# Shaping an antibody interface on a VRR-NUC protein

The target is a VRR-NUC domain-containing protein from Micrococcales. Its site is mostly helical, combining nonpolar side chains with several arginines.

Target sequence, possibly a single domain: MTARDMLAAGMTEDQLQRAVQERATRHGWRWHHETDSRRSNAGLPDLVMVHPVQRRIAFWELKRQSPRAKATDEQRAWLDDAAAAGAEAAIIRPIDLLDGTVDAMLAQRPNHL

Starting antibody Fv: VH: EVQLVESGGGLVKPGGSLRLSCAASGFTFSYYFMSWVRQTPEKRLEWVATIFNEESGGYFPDSVQGRFTISRDNAKNSLYLQMNSLRAEDTAVYYCARLDFDYPSSLLDSWGQGTTVTVSS VL: DIVMTQTPLSLSVTPGQPASISCKSSQSLLDSNGLSFLNWYLQKPGQSPQLLIYLASLRFSGVPDRFSGSGSGTDFTLKISRVEAEDVGVYYCLQNLEIPFTFGGGTKVEIK

HC and LC mark the antibody's heavy and light chains, each numbered sequentially; residues without a prefix belong to the target. All structures and binding effects here are computed, not measured in a laboratory.

## HC Y31->N and HC F52->V

HC Y31 hydrogen-bonds to Q15 and R18, while HC F52 rests on M6, A9 and G10. What happens when both shrink?

The mutant is predicted to bind far more tightly and becomes the running best. HC N31 only grazes R18, but HC V52 meets L7, G10 and M11 and forms a backbone hydrogen bond with Q15. HC N53 and HC Y59 gain hydrogen bonds to the target backbone. Smaller side chains may let the loops settle closer, though neither substitution is tested alone.

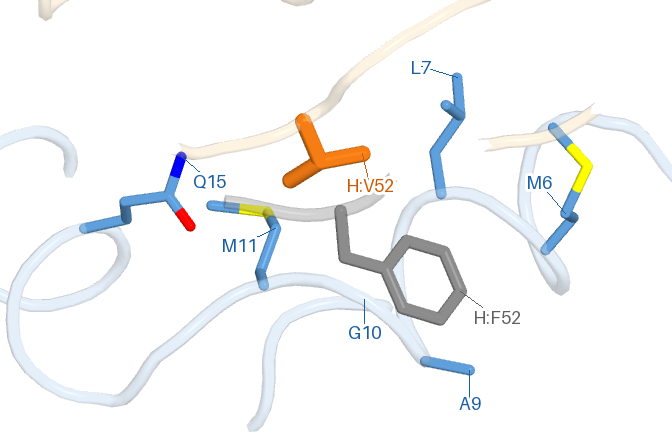
HC F52->V near M6, L7, G10, M11 and Q15, with the old side chain gray, the new one orange and the target blue. Dashes in these pictures mark polar contacts in a single prediction; the description keeps to bonds found in a majority of the models.

## HC L99->P and LC L97->I

HC L99 brushes L7, and LC L97 makes a backbone-to-backbone hydrogen bond with A3. Can proline and isoleucine stand in?

Binding is predicted to be far worse, so neither is kept. The mutant has no reliable modelled placement and thus no contacts to interpret. Proline might distort CDR-H3 by restricting its backbone.

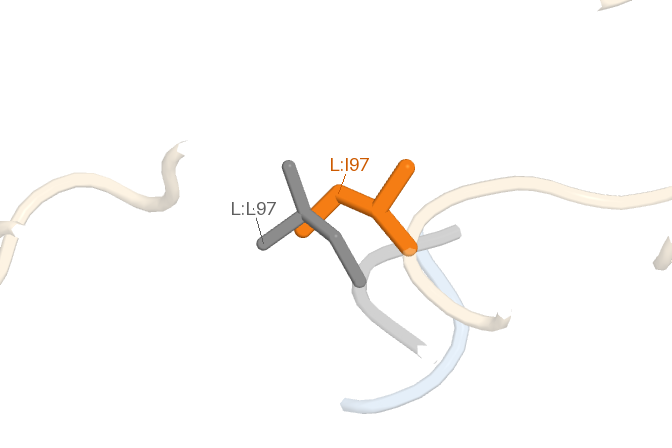
LC L97->I, with no target residue near enough to draw.

## HC Y103->G and LC F37->R

HC Y103 lightly touches R23 and L98; LC F37 lies against R4. What follows from replacing these rings?

This pair is predicted to bind more weakly and is dropped. HC G103 makes only faint contacts, and HC N53 loses its hold on Q15. LC R37 puts a positive charge beside R4, so repulsion probably contributes.

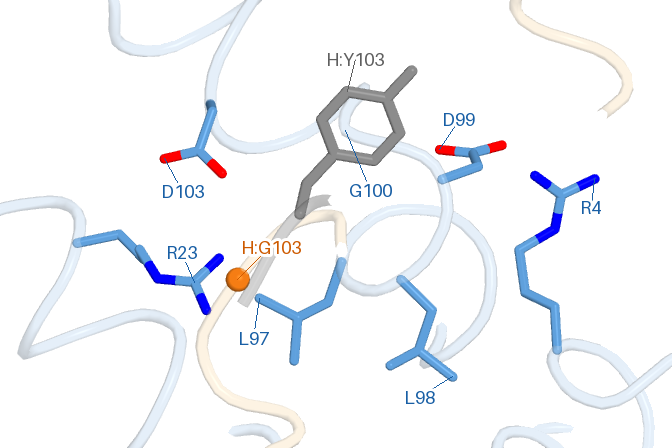
HC Y103->G amid R4, R23, L97, L98 and D99.

## HC S105->D and LC E98->Q

HC S105 has no stable contact, and LC E98 skims M1, T2 and A3. What does adding one negative charge and removing another do?

The mutant is predicted to bind worse, leaving the running best unchanged. HC D105 finds no partner and LC Q98 remains peripheral, so the contacts do not explain the decline.

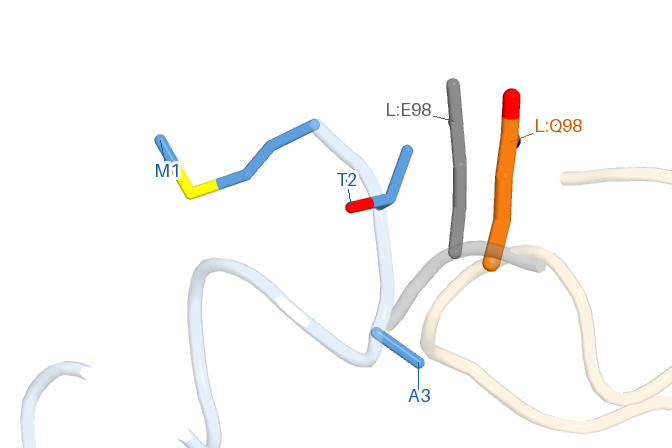
LC E98->Q beside M1, T2 and A3.

## LC F37->L and LC I99->F

LC F37 contacts R4, and LC I99 sits on A3 and M6. How does losing one ring and gaining another play out?

Predicted binding is far tighter, making this the running best. LC L37 scarcely reaches R4, while LC F99 covers A3, M6 and now L7. Fuller coverage of this nonpolar patch is a plausible cause, although either substitution could contribute.

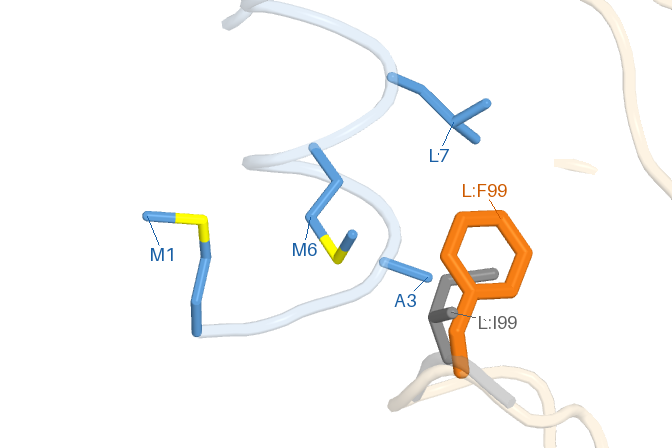
LC I99->F with M1, A3, M6 and L7.

## HC P104->E and LC L97->F

HC P104 and LC L97 use their backbones to hydrogen-bond with R4 and A3, respectively. Do their side chains matter?

The mutant is predicted to bind about as well and is not adopted. Both bonds survive and LC F97 adds contact with T2, though HC F101 loses a backbone bond to R23. Bonds made through the backbone may explain the tolerance.

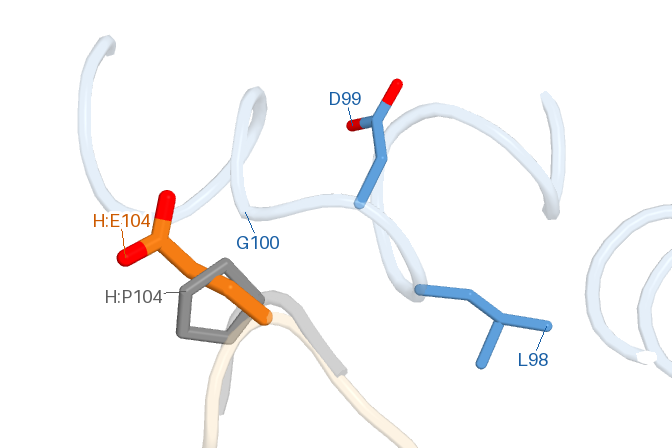
HC P104->E near L98, D99 and G100.

## HC S105->G and LC F99->W

HC S105 now grazes R4 and L98, while LC F99 spans A3, M6 and L7. What do glycine and a larger ring bring?

Weaker binding is predicted, and the running best stands. HC G105 stays marginal, LC W99 misses L7, and HC P104 loses its bond to R4. Tryptophan may be too bulky here, or glycine may loosen the loop.

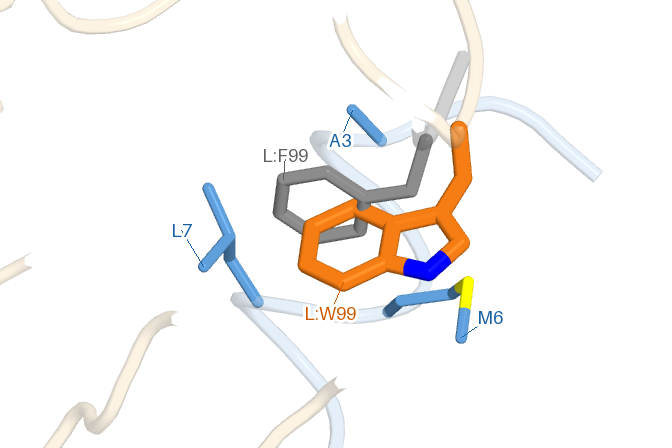
LC F99->W alongside A3, M6 and L7.

## HC F101->W and HC S106->W

HC F101 rests on L97 and L98, with a backbone hydrogen bond to R23; HC S106 just reaches L7. How do two tryptophans fare?

They are predicted to bind far worse and are discarded. HC W101 adds packing against A19 and R23, and HC W106 against R4 and L7, but the backbone bonds to R23 and R4 disappear. The extra bulk probably displaces CDR-H3.

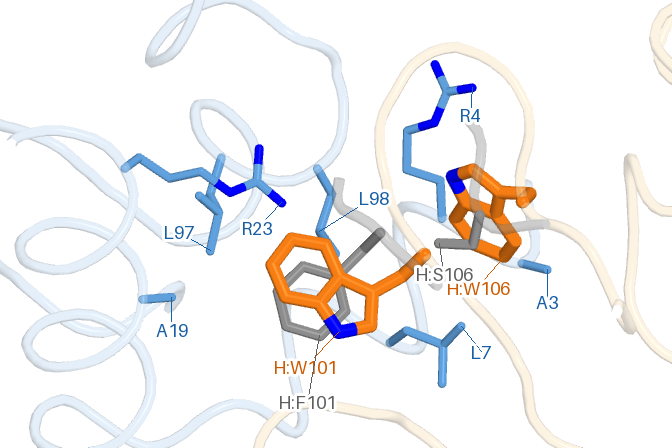
HC F101->W and HC S106->W among R4, L7, A19, R23, L97 and L98.

## HC S106->L and LC E98->Y

HC S106 sits at the edge of L7, and LC E98 at the edge of M1, T2 and A3. What comes of larger, less polar replacements?

The mutant is predicted to bind more weakly and is set aside. HC L106 presses on L7, LC Y98 meets M1 and T2, and HC E54 gains a salt bridge to R18. However, HC V52 and HC N53 lose hydrogen bonds to Q15 and G10, respectively, suggesting a costly shift in CDR-H2.

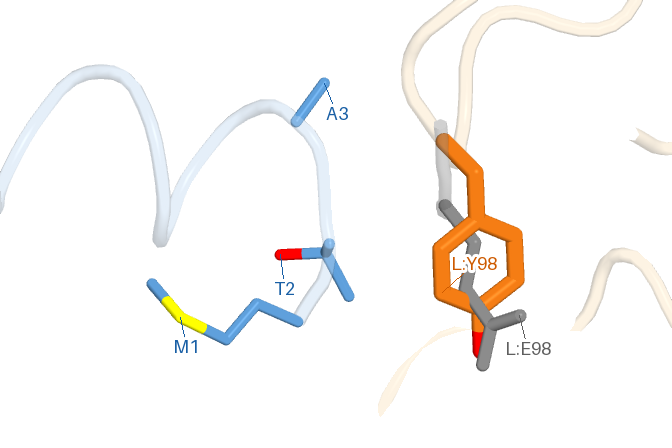
LC E98->Y next to M1, T2 and A3.

## HC D102->G and HC P104->R

HC D102 forms salt bridges with R23 and R26, and the HC P104 backbone bonds to R4. What if the loop becomes more positive?

Predicted binding hardly changes, so the running best stays. HC G102 gives up both bridges, while HC R104 keeps the R4 bond and contacts D99. The bridges may be worth little, or the new contact may compensate.

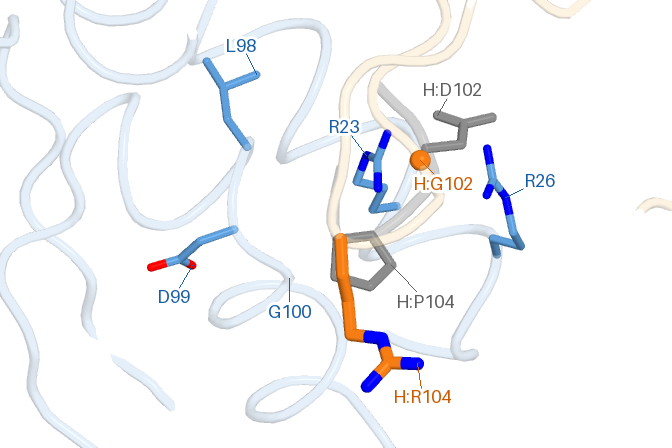
HC D102->G and HC P104->R near R23, R26, L98 and D99.

## HC V52->I and LC F99->Y

HC V52 contacts L7, G10, M11 and Q15; LC F99 covers A3, M6 and L7. What difference do an added carbon and a hydroxyl make?

The mutant is predicted to bind worse and is not retained. HC I52 loses L7, whereas LC Y99 keeps all three partners. Isoleucine may fit less snugly, or the hydroxyl may suit this nonpolar patch poorly.

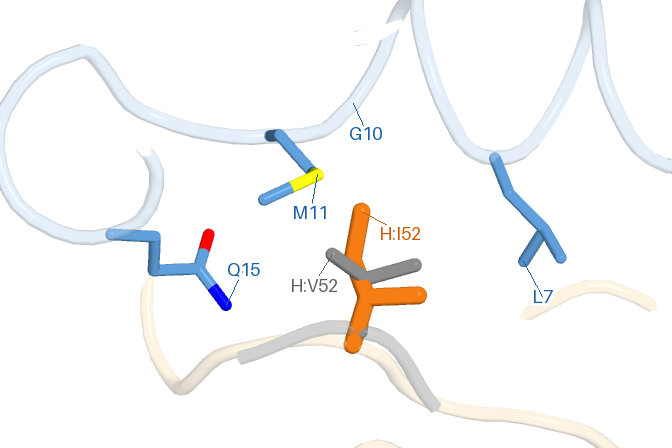
HC V52->I with L7, G10, M11 and Q15.

## HC F33->I and HC Y59->L

HC F33 lies against L7, M11 and L98. HC Y59 covers M6 and L7 and hydrogen-bonds to the M6 backbone. Can aliphatic side chains do these jobs?

The prediction is weaker binding, and the running best remains. HC I33 retains only L7, and HC L59 loses the hydrogen bond and most packing. Both probably lack the rings' reach.

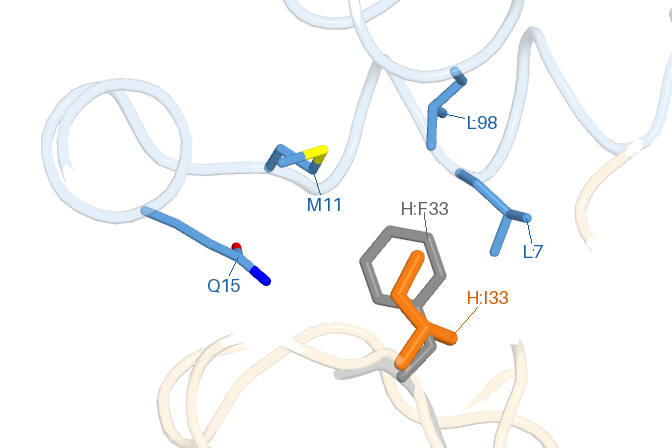
HC F33->I near L7, M11, Q15 and L98.

## HC S30->G and HC D102->E

HC S30 brushes R18, and HC D102 pairs with R23 and R26. What is the effect of trimming one and lengthening the other?

The mutant is predicted to bind similarly and is not carried forward. HC G30 has no lasting contact, while HC E102 bridges to R26 and leans on R23. Either acid seems to suit this basic patch.

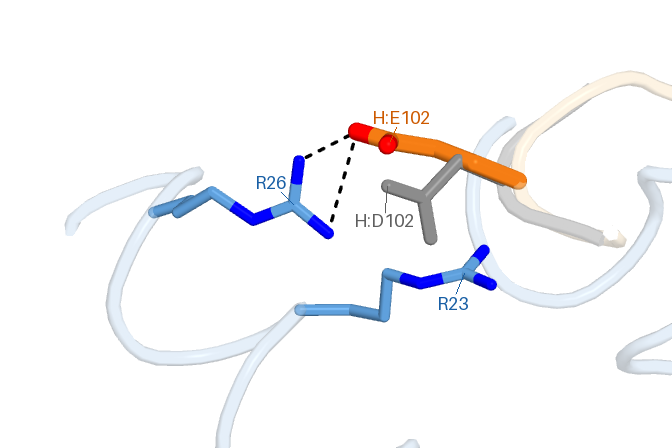
HC D102->E beside R23 and R26.

## HC F33->V and HC D102->Q

HC F33 spans L7, M11 and L98, and HC D102 bridges the two arginines. How do valine and a neutral amide compare?

This mutant is predicted to bind worse and is left behind. HC V33 only skims L7, and HC Q102 forms no salt bridge. Since losing that charge is tolerated in the glycine mutant, the missing ring is the likelier cause.

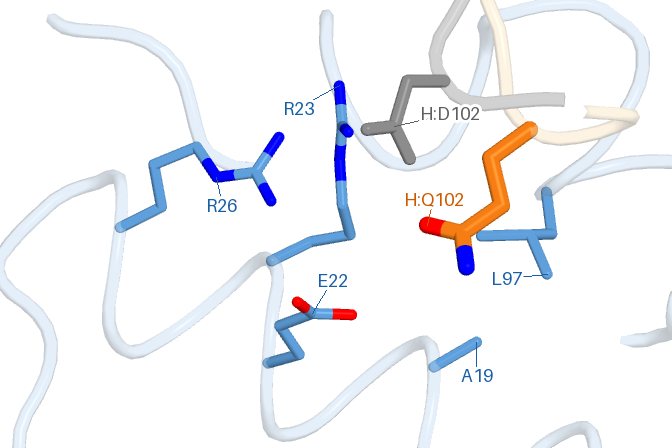
HC D102->Q among A19, E22, R23, R26 and L97.

## What this target wants

The overall best carries HC Y31->N, HC F52->V, LC F37->L and LC I99->F. It is predicted to bind far better than the start, with a confidently modelled interface.

Final sequence: VH: EVQLVESGGGLVKPGGSLRLSCAASGFTFSNYFMSWVRQTPEKRLEWVATIVNEESGGYFPDSVQGRFTISRDNAKNSLYLQMNSLRAEDTAVYYCARLDFDYPSSLLDSWGQGTTVTVSS VL: DIVMTQTPLSLSVTPGQPASISCKSSQSLLDSNGLSLLNWYLQKPGQSPQLLIYLASLRFSGVPDRFSGSGSGTDFTLKISRVEAEDVGVYYCLQNLEFPFTFGGGTKVEIK

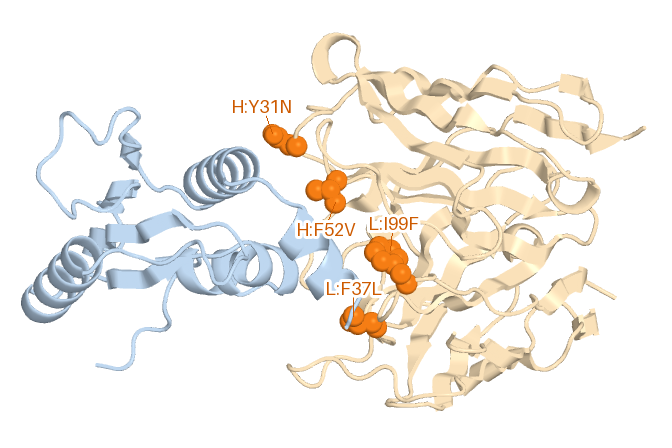
The final complex, with the target pale blue, the binder pale orange and changed side chains as orange spheres.

The predictions favor closely fitted coverage of A3, M6, L7, M11, L97 and L98: phenylalanines at HC 33, HC 101 and LC 99, tyrosine at HC 59, and compact valine at HC 52. Hydrogen bonds from HC V52, HC N53 and HC Y59 support this core, and LC D31 supplies an acid for R4. Side chains seem freer at HC 102, and at HC 104 and LC 97, where the backbone does the bonding.

Because substitutions come in pairs, individual blame is uncertain. Still, the predictions argue against positive charge at LC 37, proline at HC 99, smaller side chains at HC 33, and extra bulk that gains contacts while breaking backbone hydrogen bonds.